A tryptophan on one of the target's helices is the most distinctive residue of this site, which also includes leucines, a phenylalanine and several charged side chains. The target is a DUF4258 domain-containing protein from Paenibacillaceae.

Target sequence: MDHMKKYWSHELDCIRKGVNRQDGYQTTISPHYINDRFNNDSYADRVFSELDILWAISKGRIVEGYDSGENGRNGSNKGRNPEPERTIVGPAVSGDYCVVIVLMKTGTRFIVKTVFPADRDRYTKHIPTGGN

The variants descend from a 93-residue minibinder that meets the target with helices 3 and 4.

Starting sequence: SAMMNLKKQVQKTMKFNGVNPEALNYLEDLLDEIMASPVTPETIEKKKELLQQFMQAAIKLTNDGYLTEEQAKALGKEYKKAQKALYKAEAAL

Structure prediction before any mutation:
Amino acid sequence: MDHMKKYWSHELDCIRKGVNRQDGYQTTISPHYINDRFNNDSYADRVFSELDILWAISKGRIVEGYDSGENGRNGSNKGRNPEPERTIVGPAVSGDYCVVIVLMKTGTRFIVKTVFPADRDRYTKHIPTGGN
Amino acid sequence: SAMMNLKKQVQKTMKFNGVNPEALNYLEDLLDEIMASPVTPETIEKKKELLQQFMQAAIKLTNDGYLTEEQAKALGKEYKKAQKALYKAEAAL
């Protein structure tokens, strides 16, 4: 866990380069998210636009990470993630926080697997408080 | 249309802002190009690319201080509607 965290700042920089399409880096959004959630009217209040997603990546932080062969973020019932995952918690443009799940396909190619509201204790603990 | 409403929001932002009007003109030009043709199998991928360029430019303007957070929020609200409309039109092809 600690050895993973020292690389998260660099990995986030790479994902952000992919958002900006710099130096051959690519960050794309999964067609499954688009087809199954964003375009699905049953999820209308729980979906985020591509602008929201890239905003959250740009202003957020990696808070969890799972490498290939580990259990996933939900203790995957299969016990195997085929690709490393990183969990980003960050604000949508509205200021509402979301969870962005990124597949680390290669060192330069990243796919946003899914996005959902940061409304569970596991994720809300990473939302900055506006405290004094 | 949703795309026209996003354009109107850009124009509203331009009226309240003497700051960097050339960059706001660029945003409007991208939307004009998106709206210049119908959604077809031949045009849809370019329209998605243009909308992505719009998104990246809007983020940069906000990060550079040329849009307030409130202006970014207003654009973001209309952007979400425009993106939904574009993908819905794609699904109907």

Every structure and binding verdict here is a prediction from a modeled interface, with nothing measured.

The first candidate combines Q56A and Y79D. On helix 3, Q56 hydrogen-bonds to the backbone of target V19; on helix 4, Y79 rests against target S49 and L51. The pair appears detrimental to predicted binding, so the starting design stays. No reliable complex emerges. Placing a carboxylate beside a leucine may be costly, but either swap could be responsible.

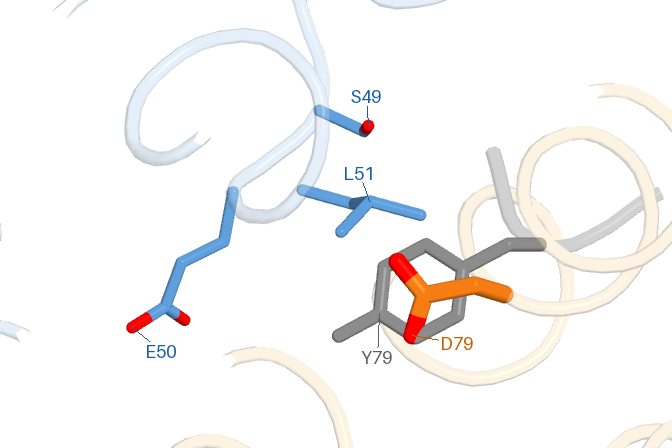
Y79D near target S49, E50 and L51, with the old side chain gray, the new one orange and target residues blue. These views use one predicted model apiece and draw its polar contacts as dashes; a bond that most other predictions lack is treated as absent in the text.

Next come M55Y and Q83H. M55 on helix 3 lies against target E50, L51 and L54, while Q83 on helix 4 touches target F38, S49 and E50 and hydrogen-bonds to the E50 backbone. Set against the start, this candidate's computed binding is far inferior. It has no trustworthy bound arrangement, perhaps because rigid rings fit poorly where flexible chains sat.

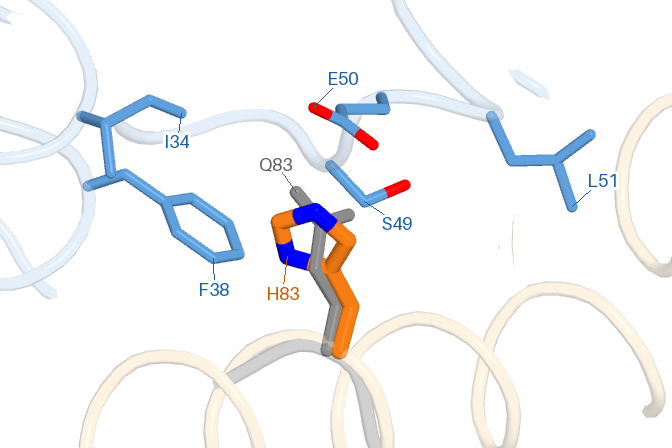
Q83H laid onto the earlier design's pose, near target F38, S49 and E50.

I59V shortens a helix 3 side chain that contacts target L51 and L54. Predicted affinity goes down. The valine only grazes target L51, W55 and S58, and binder Y87 loses contact with target F38. Looser packing is the likely cost.

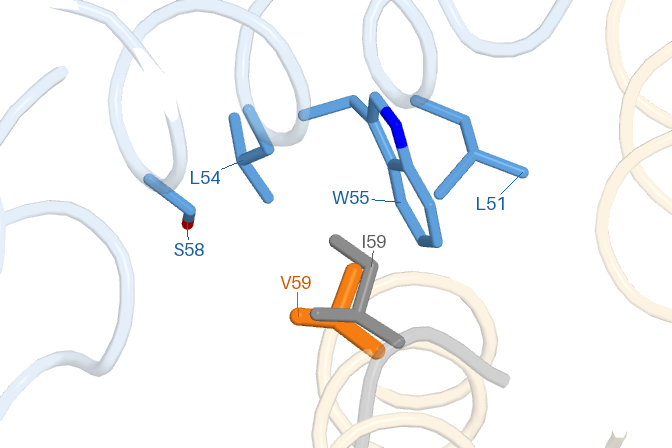
I59V with target L51, L54, W55 and S58.

Q56H and I59T together replace the glutamine bonded to the target's V19 backbone and the isoleucine against its L51 and L54. Modeled binding improves greatly, and both swaps carry forward into the best design so far. H56 lies against target V19 and L54, while T59 touches L54 and hydrogen-bonds to target W55. Threonine's mix of methyl and hydroxyl may suit this spot, though the credit cannot be divided here.

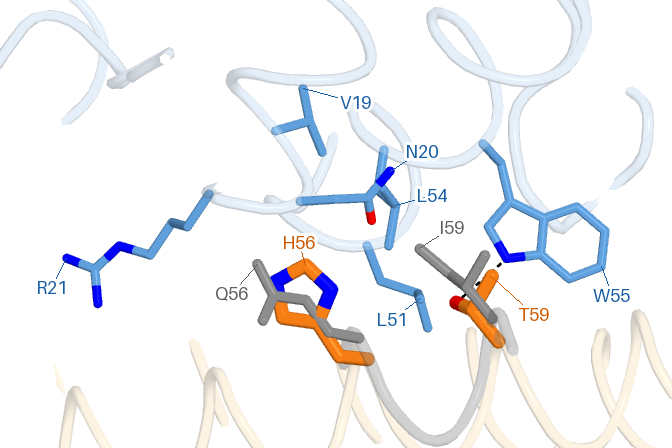
Q56H and I59T with target V19, L51, L54 and W55.

Y79T removes the ring that covers target S49 and L51. The prediction is that this variant binds much less strongly than the best design so far. T79 reaches only L51, and binder T59 loses its bond to target W55, although binder H56 and N63 pick up target R21 and S58, respectively. Position 79 probably needs a large side chain, which also fits the Y79D result.

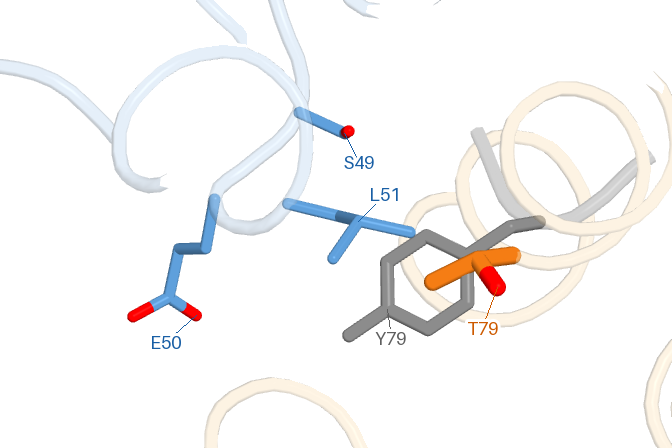
Y79T with target S49, E50 and L51.

Y87F takes the hydroxyl off a helix 4 ring that sits against target I34 and F38. It produces no net change in computed binding, so tyrosine stays. Phenylalanine keeps both partners, suggesting that the ring does the work.

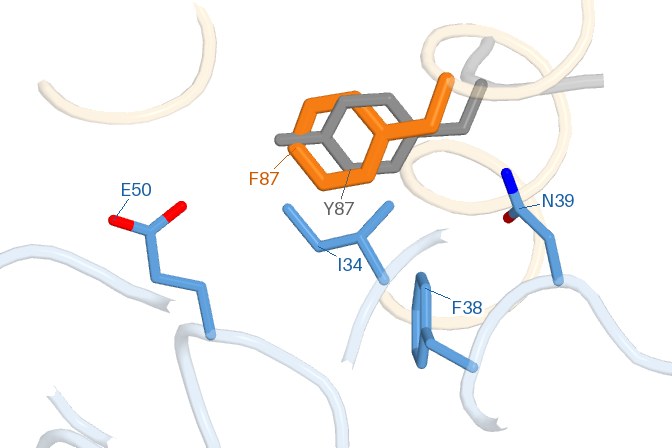
Y87F with target I34, F38, N39 and E50.

M55K puts a charge where methionine meets target E50, L51 and L54. The swap appears highly detrimental to predicted binding. No dependable pose is available to inspect, but burying an amine against the leucines plausibly costs more than nearby E50 can repay.

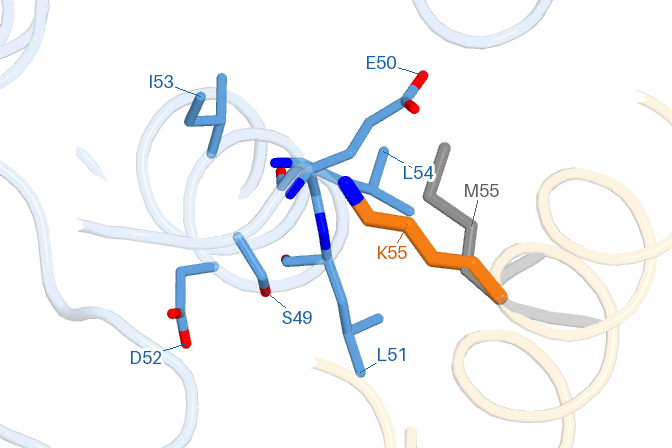
M55K laid onto the earlier design's pose, near target E50, L51 and L54.

T59V exchanges a hydroxyl for a methyl in the residue that touches target L54 and hydrogen-bonds to target W55. Against the best design so far, its modeled binding is far inferior. Valine loses that bond and merely brushes target V19, N20, L51, L54 and S58. The two side chains are nearly the same size, so the hydroxyl seems to matter, perhaps for seating the helix.

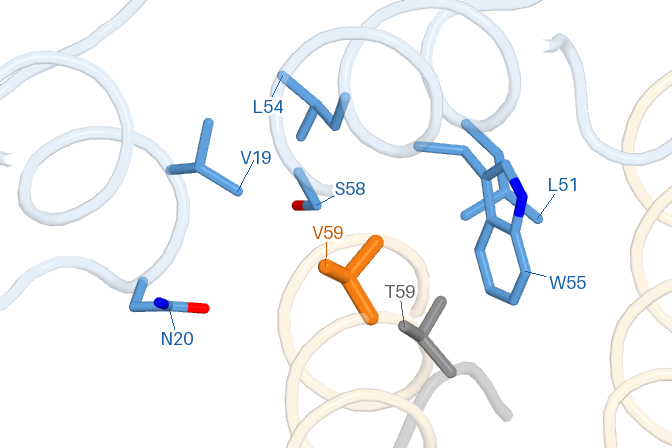
T59V with target V19, N20, L51, L54, W55 and S58.

K80H changes a helix 4 lysine that runs along target F38, V47 and S49 and hydrogen-bonds to the V47 backbone. Expected affinity drops sharply. Histidine keeps those neighbors and adds target F48, but the backbone bond disappears, and binder H56 leaves target L54. Lysine's reach to the backbone is probably worth more than extra packing.

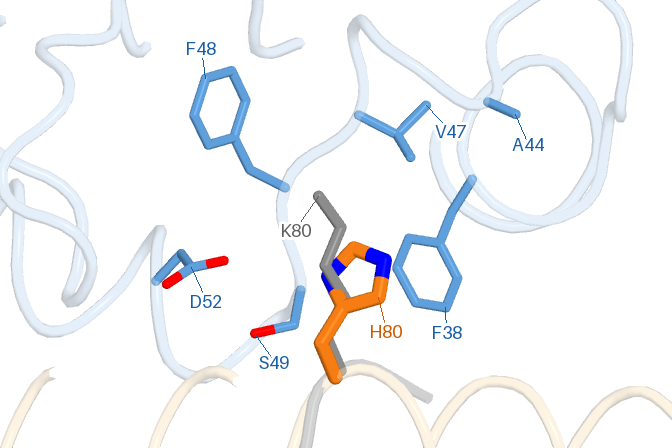
K80H with target F38, V47, F48 and S49.

A72L enlarges a helix 4 alanine that touches target W55. Predicted binding improves, making this the best design so far. Leucine spans target W55 and V93, likely filling hydrophobic space that alanine left open. Binder K73 also gains target V93, and binder N63 hydrogen-bonds to target K59. Binder T59 now leans on W55 without a hydrogen bond, so that particular bond is apparently dispensable in this setting.

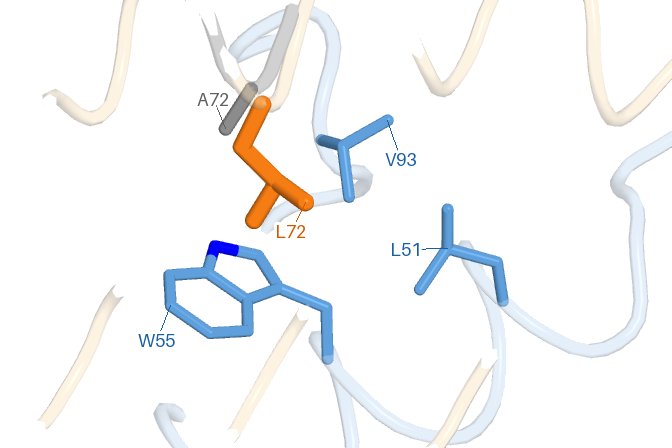
A72L with target L51, W55 and V93.

L72F and Q83M alter that leucine, against target W55 and V93, and the glutamine that now touches target F38 and hydrogen-bonds to both backbone and side chain of target E50. In the model, this variant seems to bind much less strongly. F72 adds target L51 to the leucine's partners, while M83 stays against F38 and E50 without the hydrogen bonds. Their loss is a plausible cause, though crowding by F72 could contribute.

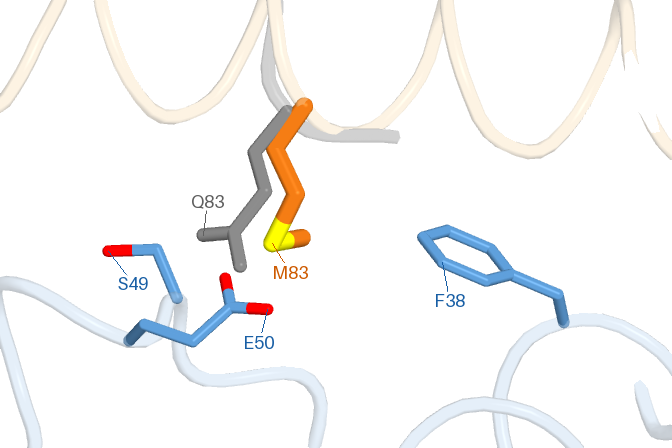
Q83M with target F38, S49 and E50.

M55A and H56R change neighbors on helix 3, where methionine contacts target E50, L51 and L54 and histidine contacts L54. Together they produce no net change in predicted binding and are not kept. A55 touches only L51, while R56 lies along L54 and target R21, close to the latter's like charge. Methionine thus seems replaceable in this pairing, although the swaps may offset each other.

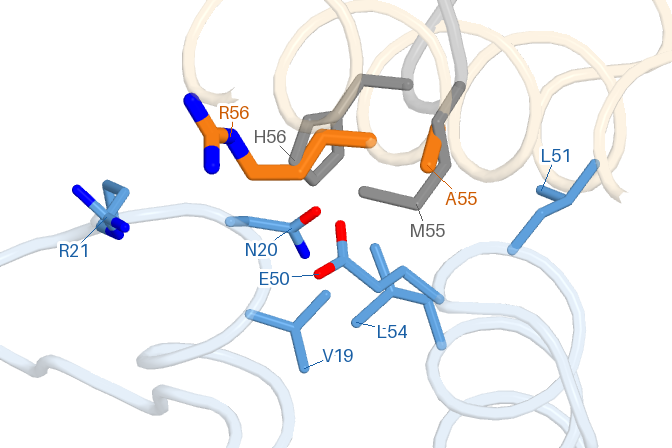
M55A and H56R with target R21, E50, L51 and L54.

N63I and K73M replace the helix 3 asparagine bonded to target K59 and the helix 4 lysine resting on the target's V93 and S94 loop. The pair appears detrimental to computed binding. I63 gives up the bond and hardly reaches target W55 and S58, whereas M73 keeps the loop contacts. Losing either polar group could be the reason.

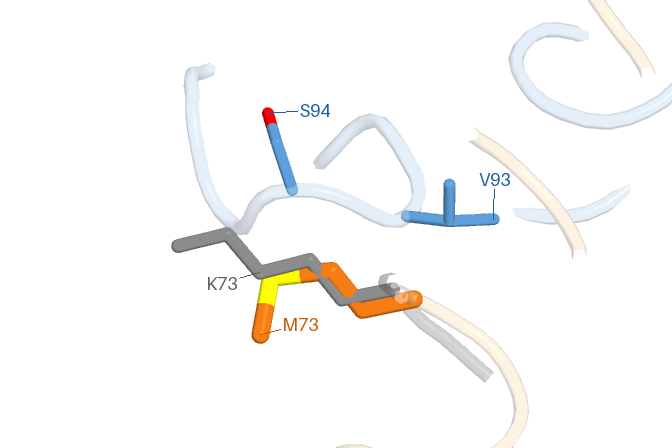
K73M with target V93 and S94.

L72S puts a small polar residue where leucine spans target W55 and V93. Compared with the best design so far, its predicted binding is far inferior. Serine scarcely reaches either partner, and binder E69 also loses W55. Like the comparison with alanine, this points to a need for hydrophobic bulk.

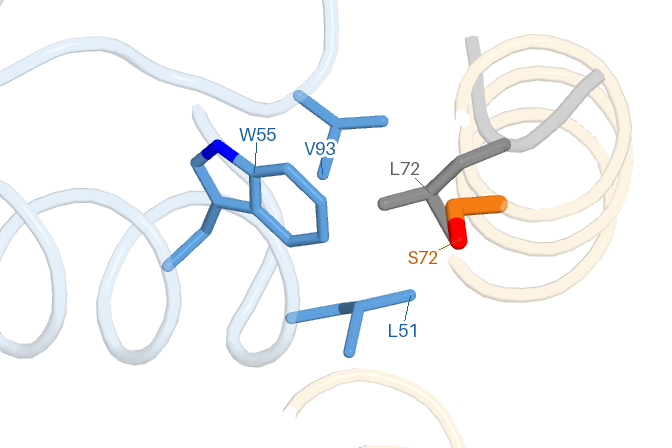
L72S with target L51, W55 and V93.

The next candidate carries M55L and T59Y. The methionine contacts target E50, L51 and L54, and the threonine target L54 and W55. Modeled binding worsens. Y59 keeps its partners and adds a hydrogen bond to target S58, but L55 loses L51, and binder Q83 and Y87 lose their bonds to the E50 side chain. The larger ring may shift the binder, though the leucine could also be responsible.

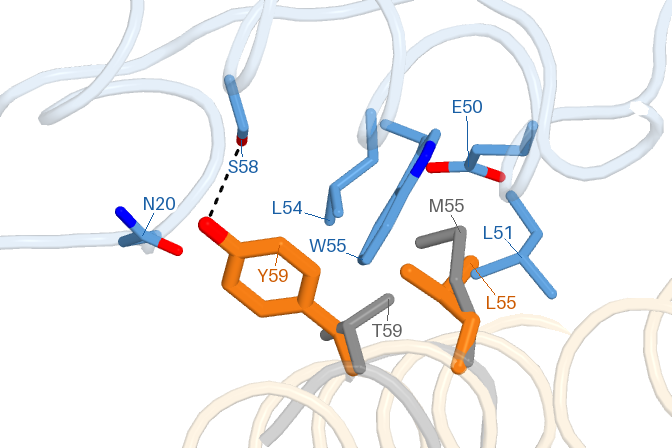
M55L and T59Y with target E50, L51, L54, W55 and S58.

N63F substitutes a ring for the amide that hydrogen-bonds to target K59. This variant is expected to bind about as strongly as the best design so far, which stays. F63 lies against target W55, S58 and K59, and binder E69 gains a salt bridge to K59. These contacts may compensate for the lost bond.

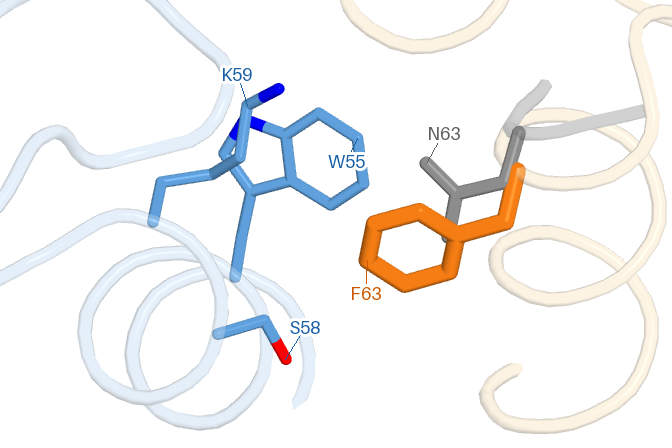
N63F with target W55, S58 and K59.

Q52S shortens the helix 3 glutamine that hydrogen-bonds to target R21. Computed affinity stays flat, and glutamine is retained. Serine makes only glancing contact with R21, so the bond to this loop probably contributes little.

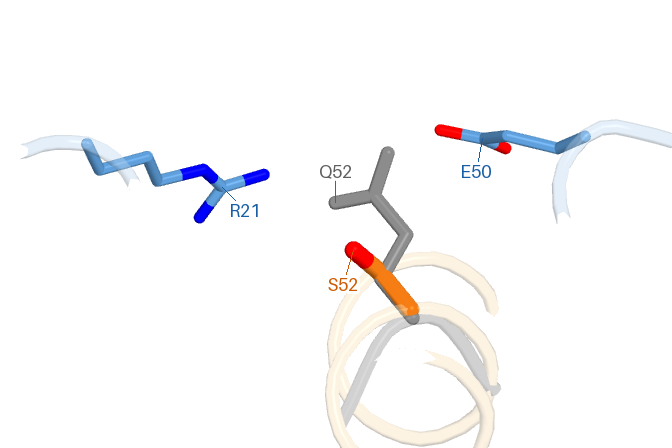
Q52S with target R21 and E50.

K80L and Q83K replace the side chains that flank target F38 and hydrogen-bond to target V47 and E50, respectively. Introduced into the best design so far, they produce a large loss in predicted binding. The binder cannot be placed with confidence, so contacts offer no explanation, but the result agrees with earlier swaps at both positions.

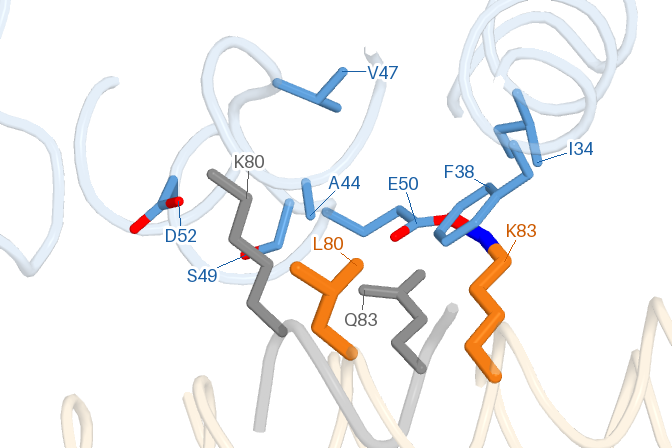
K80L and Q83K with target F38, V47, S49 and E50.

Q52W and T62W put tryptophans on helix 3, where glutamine bonds to target R21 and threonine touches target W55. The pair appears detrimental to modeled binding. Each ring keeps its predecessor's partner, but W52 makes no hydrogen bond, binder T59 loses W55, and binder N63 loses its bond to target K59. The added bulk may disturb the fit around the target's tryptophan.

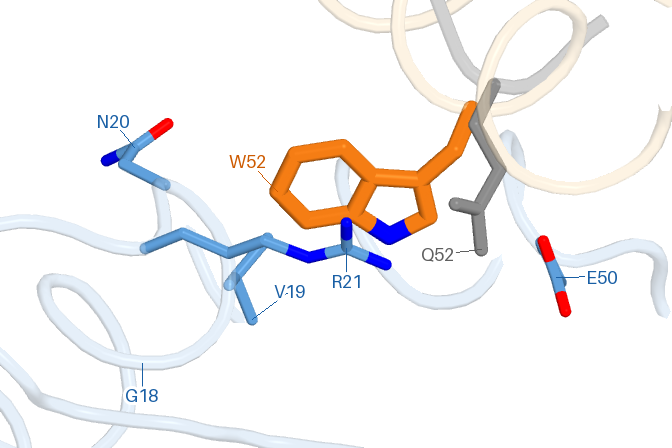
Q52W with target V19, N20, R21 and E50.

The best design overall carries Q56H, I59T and A72L. Its interface is confidently modeled, and it is predicted to bind far better than the start.

Final sequence: SAMMNLKKQVQKTMKFNGVNPEALNYLEDLLDEIMASPVTPETIEKKKELLQQFMHAATKLTNDGYLTEEQLKALGKEYKKAQKALYKAEAAL

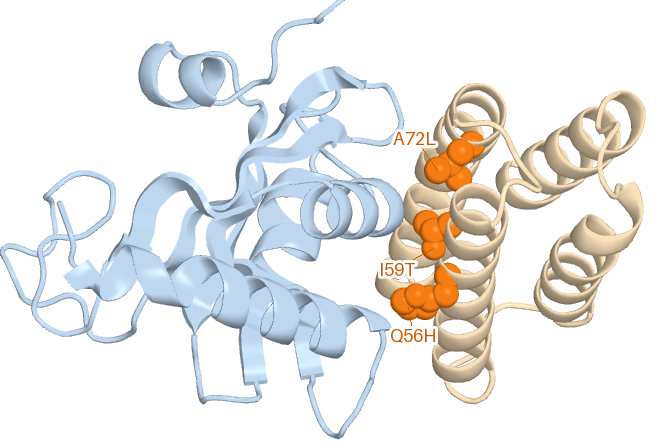
The final complex, with the target pale blue, the binder pale orange and side chains that differ from the start as orange spheres.

The predictions favor a binder that covers the target's L51, L54 and W55 while hydrogen-bonding to its backbone nearby. On binder helix 4, that means leucine at 72 to span target W55 and V93, a large ring at 79 over target L51, and an aromatic at 87 against target I34 and F38. Binder K80 and Q83 supply the bonds to the target's V47 and E50 backbone, and every candidate that changes either fares far worse. On helix 3, the favored combination is threonine at 59 with histidine at 56, alongside an uncharged residue such as methionine at 55. Positions 52 and 63 are more forgiving, accepting serine and phenylalanine, respectively.

The same predictions argue against lysine at binder position 55, valine at 59, small polar residues at 72 or 79, and paired tryptophans at 52 and 62. They also argue against giving up the bonds to the target's backbone in exchange for more packing.